# Editing a nanobody against Triticum tyrosine–tRNA ligase

Target, from Triticum tyrosine–tRNA ligase: MMRAQVNLKIKQAFCPPKIVDKNPCLEYIQYIVFPWFDKFEVVRKENNGGNKTFLTMDELVADYEAGDLHPADVKPALAKAINEILKPVRDHFNSSSEAKILLNTVKKYRVSN

Starting nanobody, numbered sequentially like the target: QVQLQESGGGLVQPGGSLRLSCAASGDVSSIDFMGWYRQSPGKQRELVATIASDGRAAHVYSVKGRFTISRENAKNAWYLQMNSLKPEDTGVYYCHAYIDGRDESWGQGTQVTVSS

This is the structural model for those sequences.
């Protein structure tokens, strides 16, 4: 998936403030980002809470439900994380069977985690 | 700046219905999410439902299937249709807007009382 397609899909994703249940953005973080990196890094201005690296999904959920972590800060952080995962695949395995296997593995983690 | 004004509250019997309205004025195009919050006596203000500028909505579990948030695009108006009302729904209902991603605006509130 191209970087522009990832950015567009995340931009268009429903990310309701304070609501975790069936929130597509938080599902991507839970089922893709945390299994891959064991963290979720958020960059935000100091008056919006400052930079924070979440080490667990529970920590993220607590801040999100409290309104301390806003969708406007979640979406850029999520897009960055997904594009970091996909960049090596795009660069190295464009048409190979290894690129197809890796892409299917990422989809499998989304579904099974 | 965005100004919000609620209307439509009142006294209703259990099982009844009410429709709350929120009229927005000012820089309405800057609103990212509209929401309804409620404050029951002796409790903190809590989210009830929210709707994005593209019309997608989410509701908290306690009101799912009974309350519906909606928008009338042409009127800069938002609604909360409340059906099957229970005494536990009693409280002051506030219209709320997130503006430019994170600034907030609140209405003054409208009282909803569900009682026999």
């Amino acid at each position: 998936m191209m970087r522009a397609q990832v950015n567009l899909k995340i931009k268009q994703a429903f990310c309701p403030p304070k609501i975790v249940d069936k929130n597509p953005c938080l599902e991507y973080i839970q089922y893709i980002v945390f299994p891959w990196f064991d963290k979720f890094e958020v960059v935000r201005k100091e008056n919006n809470g400052g930079n924070k690296t979440f080490l667990t999904m529970d920590e993220l959920v607590a801040d999100y439900e409290a309104g301390d972590l806003h969708p406007a800060d979640v979406k850029p952080a999520l897009a960055k994380a997904i594009n970091e995962i996909l960049k090596p695949v795009r660069d190295h395995f464009n048409s190979s069977s290894e690129a197809k296997i890796l892409l299917n593995t990422v989809k499998k983690y989304r579904v099974s985690n | 700046q965005v100004q919000l004004q609620e209307s439509g509250g009142g006294l209703v019997q259990p099982g009844g219905s009410l429709r709350l309205s929120c009229a927005a004025s000012g820089d309405v195009s800057s609103i990212d999410f509209m929401g309804w919050y409620r404050q029951s006596p002796g409790k903190q203000r809590e989210l009830v439902a929210t709707i994005a500028s593209d019309g997608r909505a989410a509701h908290v579990y306690s009101v799912k299937g009974r309350f519906t948030i909606s928008r009338e695009n042409a009127k800069n108006a938002w609604y909360l249709q409340m059906n099957s009302l229970k005494p536990e729904d009693t409280g002051v209902y506030y219209c709320h807007a997130y503006i430019d991603g994170r600034d907030e605006s609140w209405g003054q509130g409208t009282q909803v009382t569900v009682s026999s």

All structures and binding effects here are model predictions rather than experimental findings.

## Step 1: F33V

The binder's F33, in CDR1, rested against the target's P16 and P17. Binding was modelled for F33V, which hurt it badly. The variant could not be placed reliably on the target. Aromatic faces stack well against proline rings, and valine was probably too short to substitute. The starting design remained the current lead.

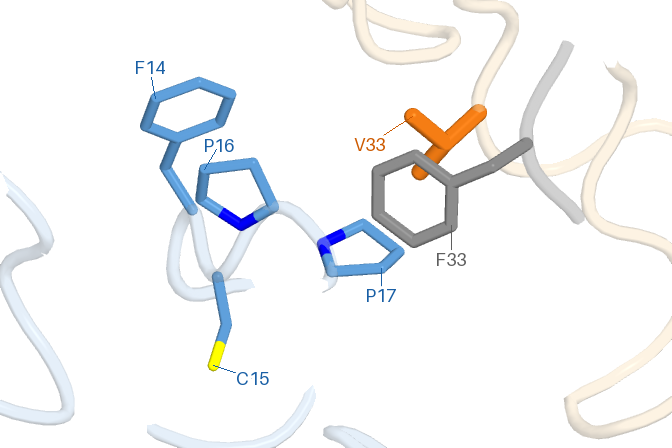
F33V beside target F14, C15, P16 and P17, with the old side chain gray, the new one orange and target residues blue. Each close-up shows one of several predicted models, with close polar atoms joined by dashes; the discussion ignores those that don't recur across predictions.

## Step 2: R56M

In CDR2, the binder's R56 hydrogen-bonded to the backbone of target Q12 and lay against target F14. The R56M variant was predicted to bind far more weakly than the current lead and was dropped. No dependable complex emerged. Methionine is long and flexible like arginine but has no side-chain donor, which suggested that the hydrogen bond mattered.

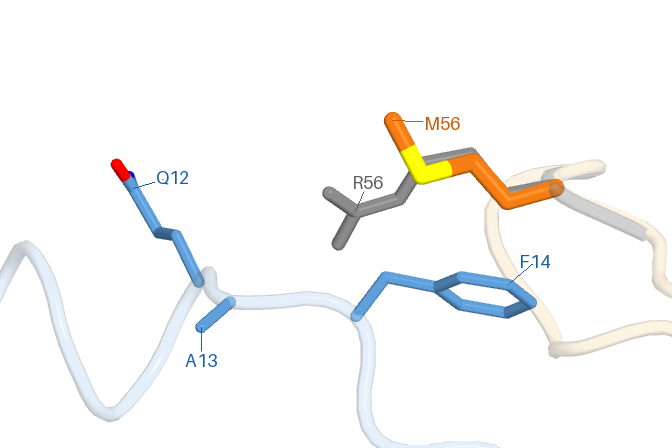
R56M, laid onto the earlier design's pose, near target Q12, A13 and F14.

## Step 3: Y98I

The binder's Y98, in CDR3, touched the target's P17 and H70. Given Y98I, the model expected improved binding, and this became the current lead. I98 kept P17 but lost H70, while the binder's F33 gained contact with target C15. The smaller hydrophobic side chain may have let CDR1 settle closer.

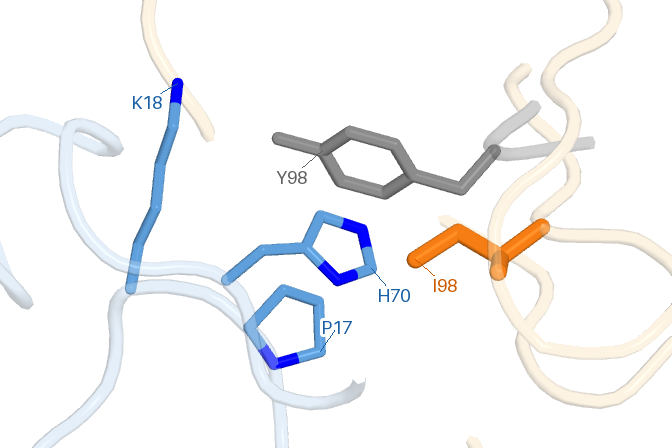
Y98I with target P17, K18 and H70.

## Step 4: F33L

In the current lead, the binder's F33 covered target F14, C15, P16 and P17. With F33L applied, predicted binding was greatly reduced, so phenylalanine stayed. L33 reached only P17, and the binder's A58 lost contact with target P16. Hydrophobicity alone seemed insufficient on a loop that a broad, flat ring could span.

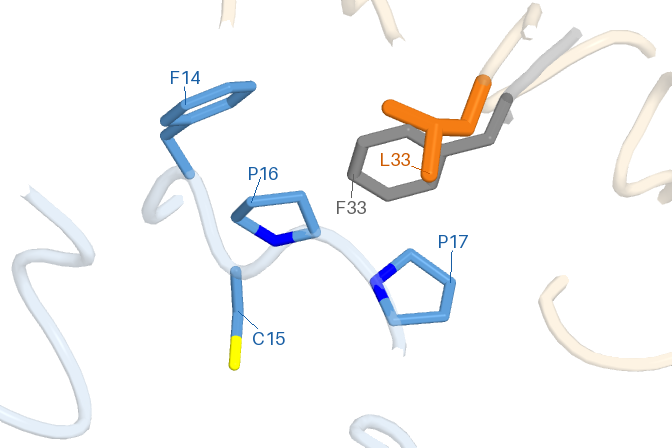
F33L against target F14, C15, P16 and P17.

## Step 5: T50L

The binder's T50, in CDR2, sat against target P16. Weaker binding was computed for T50L, and it was discarded. Leucine touched both P16 and P17, so lost contact did not explain the result. Its longer side chain may have crowded the prolines.

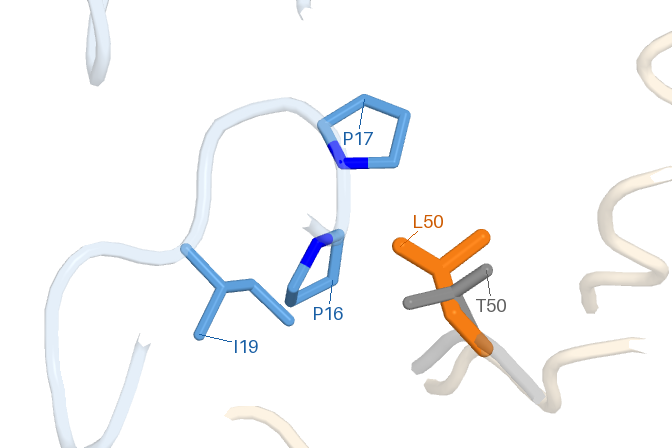
T50L near target P16, P17 and I19.

## Step 6: G101Y/R102Q

In the binder's CDR3, G101 only grazed target H70 and A72, while R102 hydrogen-bonded to target N48 and formed a salt bridge with D73. Under G101Y/R102Q, modelled binding suffered severely, and neither edit was kept. The binding geometry became uncertain. Losing glycine's flexibility or arginine's charge could have been responsible, but the pair did not separate these effects.

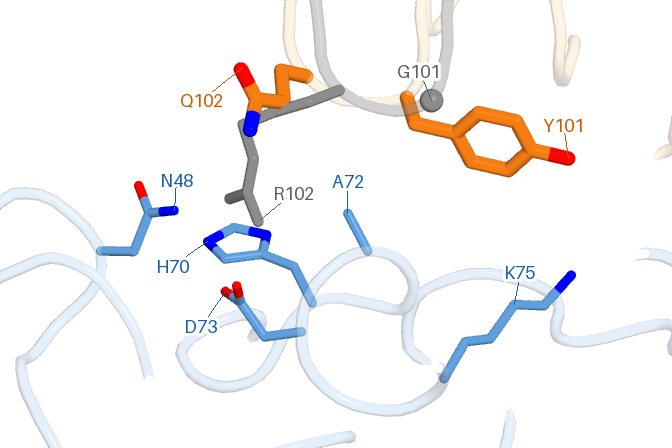
G101Y/R102Q with target N48, H70, A72, D73 and K75.

## Step 7: R102N

This step changed only the binder's R102, the partner of target N48 and D73. Binding was modelled for R102N, which weakened it, so arginine stayed. N102 touched H70 but made neither polar interaction, probably because its short amide could not reach those partners.

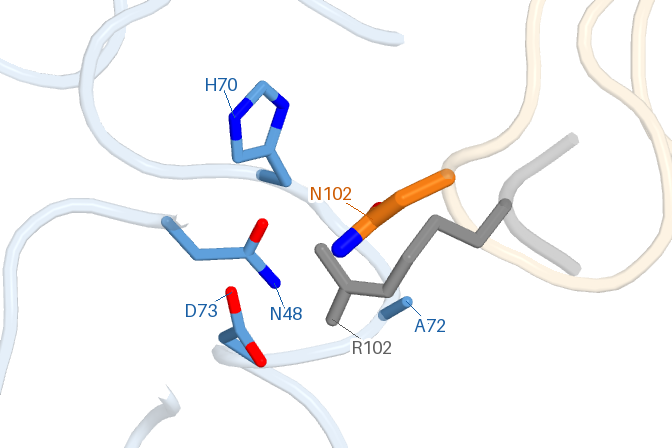
R102N among target N48, H70, A72 and D73.

## Step 8: R56G

R56G removed the binder side chain that met target F14 and the Q12 backbone. The variant was expected to bind much more weakly than the current lead and was set aside. It had no well-defined position on the target. Glycine offered nothing to replace either contact and may also have loosened CDR2.

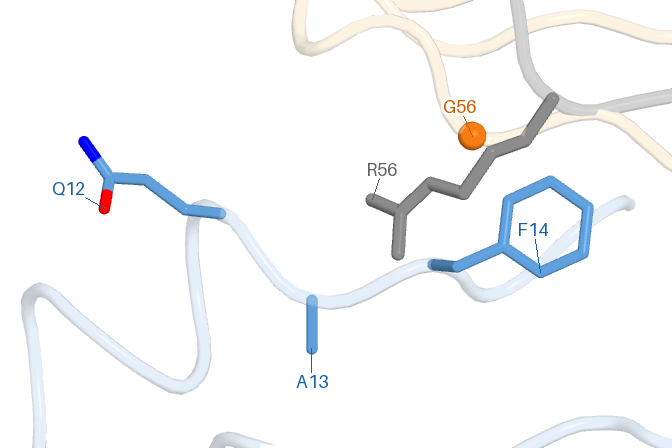
R56G near target Q12, A13 and F14.

## Step 9: R56V

R56V placed a short, branched group where the binder's arginine had reached target Q12 and F14. Given this edit, the model expected sharply diminished binding, and the current lead stood. The complex was again poorly defined, plausibly because valine had neither the reach nor a donor for the Q12 backbone.

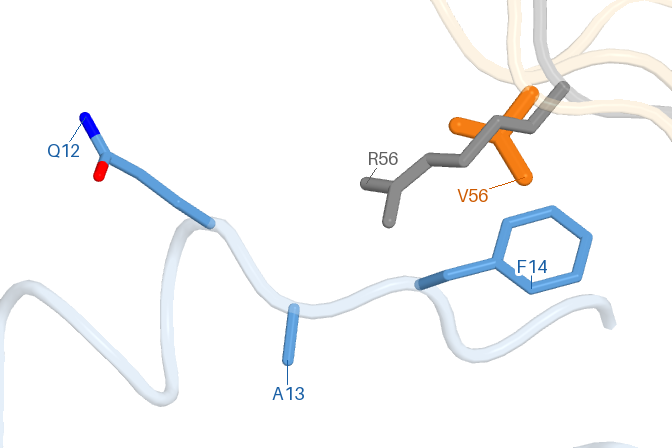
R56V beside target Q12, A13 and F14.

## Step 10: R102Y

The binder's R102 still linked target N48 and D73. With R102Y applied, predicted binding was enhanced, giving a new current lead. Y102 lay against target N48, H70, A72 and D73 and hydrogen-bonded to D73, although the binder's F33 lost target F14. The salt bridge was apparently dispensable when a ring covered the patch and still offered the aspartate a donor.

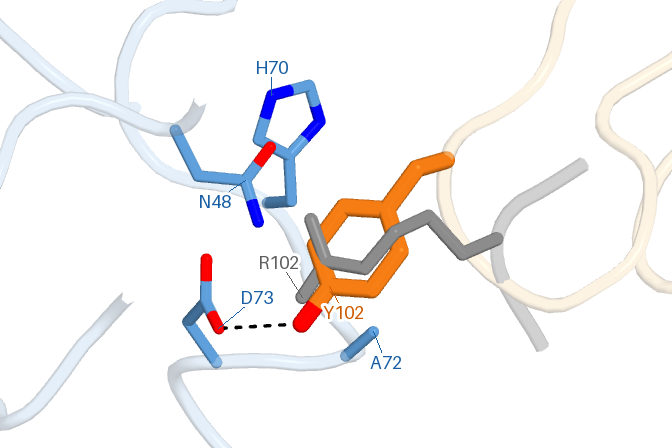
R102Y with target N48, H70, A72 and D73.

## Step 11: F33Y/Y102Q

The binder's F33 now touched target C15, P16 and P17, and Y102 covered the patch around target D73. Far weaker binding was computed for F33Y/Y102Q, and both edits were rejected. No trustworthy arrangement was found. The new hydroxyl at 33 may have fitted poorly, or the ring at 102 may have been missed.

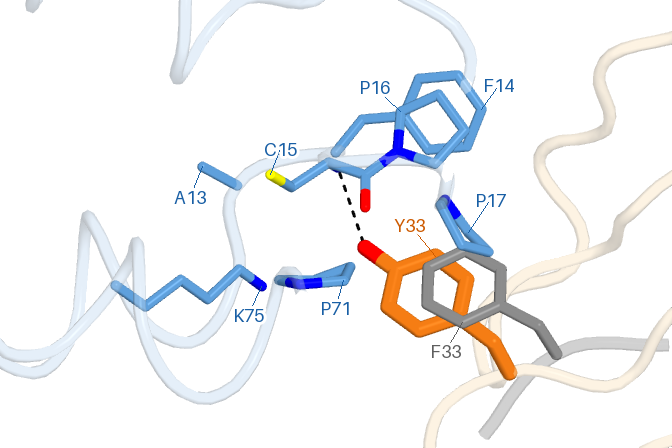
F33Y with the target's A13 to P17 stretch, P71 and K75.

## Step 12: R56Y/Y102L

The binder's R56 and Y102 hydrogen-bonded to the target's Q12 backbone and D73, respectively. Under R56Y/Y102L, modelled binding suffered heavily, leaving the current lead unchanged. The variant could not be docked convincingly. Leucine cannot donate to D73, and tyrosine may not have reproduced arginine's geometry, so either edit could have contributed.

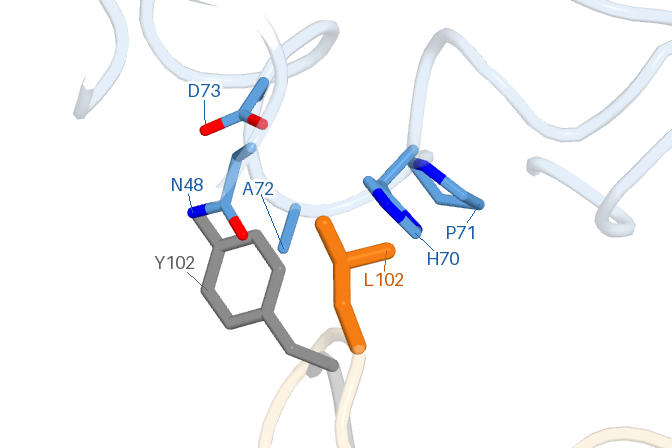
Y102L, laid onto the earlier design's pose, near target N48, H70, A72 and D73.

## Step 13: F33W/Y102H

The binder's F33 lay along target C15 to P17, while Y102 contacted target N48, H70, A72 and D73. Binding was modelled for F33W/Y102H, which helped it, and both edits entered the current lead.

W33 extended its coverage to target F14, which the binder's A52 stopped touching. H102 gave up A72 but hydrogen-bonded to both N48 and D73 while staying against H70. The wider indole may have suited the loop, and imidazole's nitrogens the polar patch, but neither edit was tested alone.

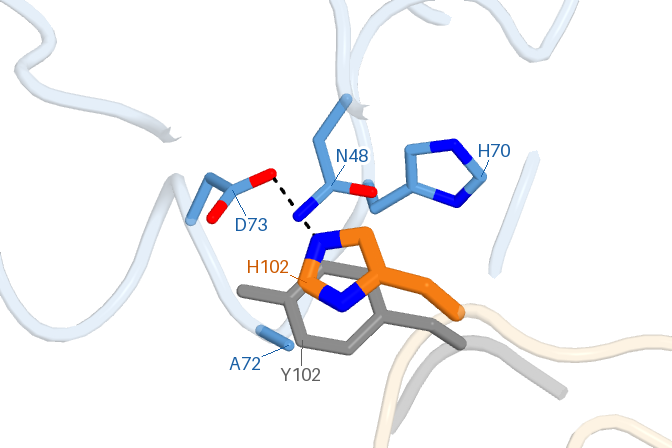
Y102H among target N48, H70, A72 and D73.

## Step 14: W33Y/G101I

The binder's W33 spanned target F14 to P17, and G101 lightly brushed target H70 and A72. The W33Y/G101I variant was predicted to bind far more weakly than the current lead and was not retained. Its placement was unreliable. A smaller, hydroxyl-bearing ring at 33 or a stiffer CDR3 could have been the cause.

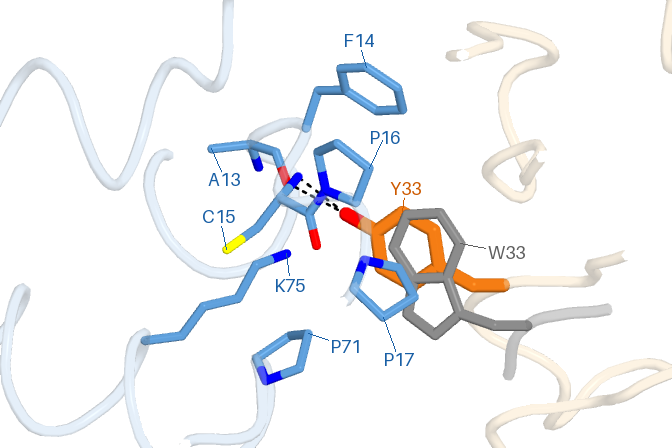
W33Y with the target's A13 to P17 stretch, P71 and K75.

## Step 15: T50A/H102F

The binder's T50 now touched target P17, and H102 bridged target N48 and D73. Given T50A/H102F, the model expected greatly diminished binding, so both edits were dropped. No clear binding mode remained. Phenylalanine kept a ring without its hydrogen-bonding groups, and alanine may have left a gap by the prolines; the two effects were not separable.

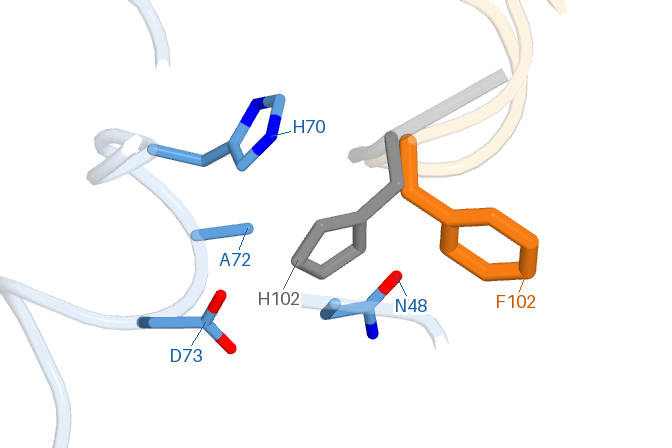
H102F, laid onto the earlier design's pose, near target N48, H70, A72 and D73.

## Step 16: A52S

The binder's A52, in CDR2, no longer touched the target consistently. With A52S applied, predicted binding was roughly maintained, and the current lead kept alanine. Serine made no lasting contact either, so its hydroxyl presumably had no target partner.

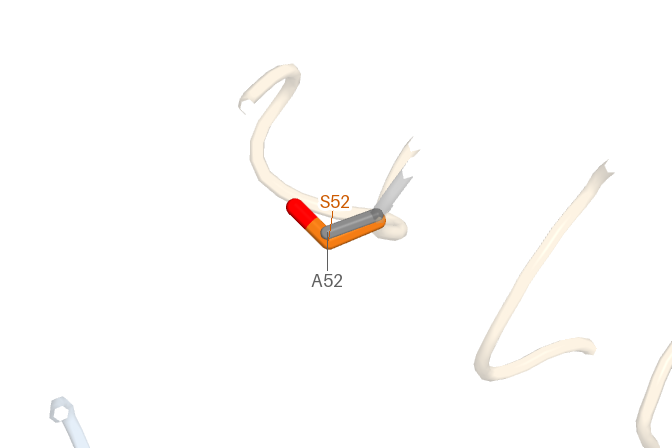
A52S, with no target residue close enough to be drawn.

## Step 17: T50V

T50V swapped hydroxyl for methyl on the binder residue next to target P17. Essentially unaltered binding was computed, and threonine stayed. V50 touched both P16 and P17, as leucine had, but matched threonine's shape. Size therefore seemed to matter more here than polarity.

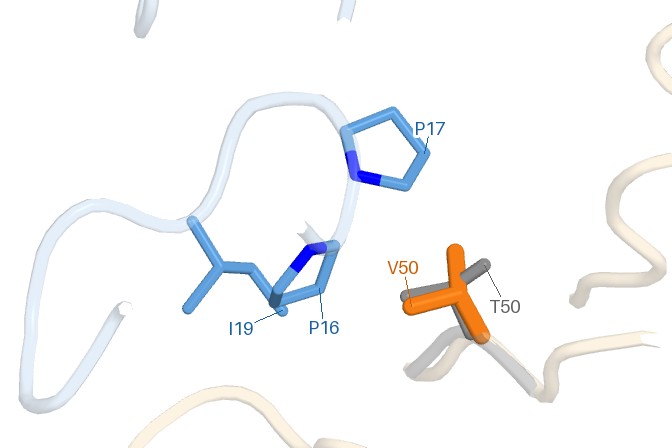
T50V near target P16, P17 and I19.

## Step 18: R56E

The binder's R56 still met the target's Q12 backbone and F14. Under R56E, modelled binding suffered greatly, and arginine was retained. E56 kept the F14 contact but lost the hydrogen bond. A carboxylate cannot donate to a backbone carbonyl, again suggesting that arginine's donor mattered.

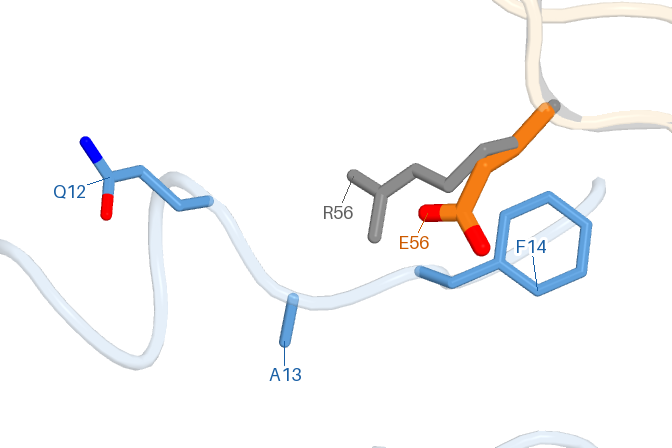
R56E beside target Q12, A13 and F14.

## What the predictions favor

The best design came from step 13. It carried F33W/Y98I/R102H relative to the start and was predicted to bind far better, with a confidently modelled interface.

Final sequence: QVQLQESGGGLVQPGGSLRLSCAASGDVSSIDWMGWYRQSPGKQRELVATIASDGRAAHVYSVKGRFTISRENAKNAWYLQMNSLKPEDTGVYYCHAIIDGHDESWGQGTQVTVSS

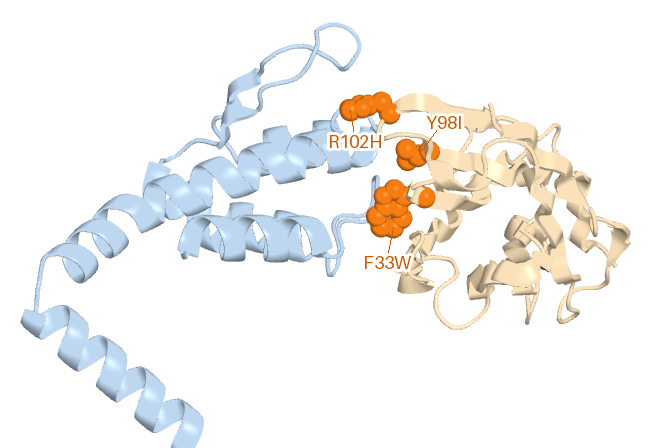
The final complex, with the target pale blue, the binder pale orange and side chains that differ from the start as orange spheres.

On the target's F14 to P17 loop, the predictions favored a broad aromatic at binder position 33, either phenylalanine or tryptophan, with isoleucine at 98 and a small branched residue at 50. Binder position 56 needed arginine, probably to donate to the Q12 backbone while lying against F14. At the target's N48, H70 and D73 patch, binder position 102 did best with a hydrogen-bonding ring, tyrosine or histidine. The binder's L47 and A58 also touched target I19, and its K64 paired with target D21 close to the like-charged K22, but these positions went untested.

The predictions argued against valine or leucine at binder position 33, leucine at 50, asparagine at 102 and every replacement tried at 56. Tyrosine at 33, bulky residues at 101, alanine at 50, and glutamine, leucine or phenylalanine at 102 also warrant caution, although they fared poorly only in paired edits.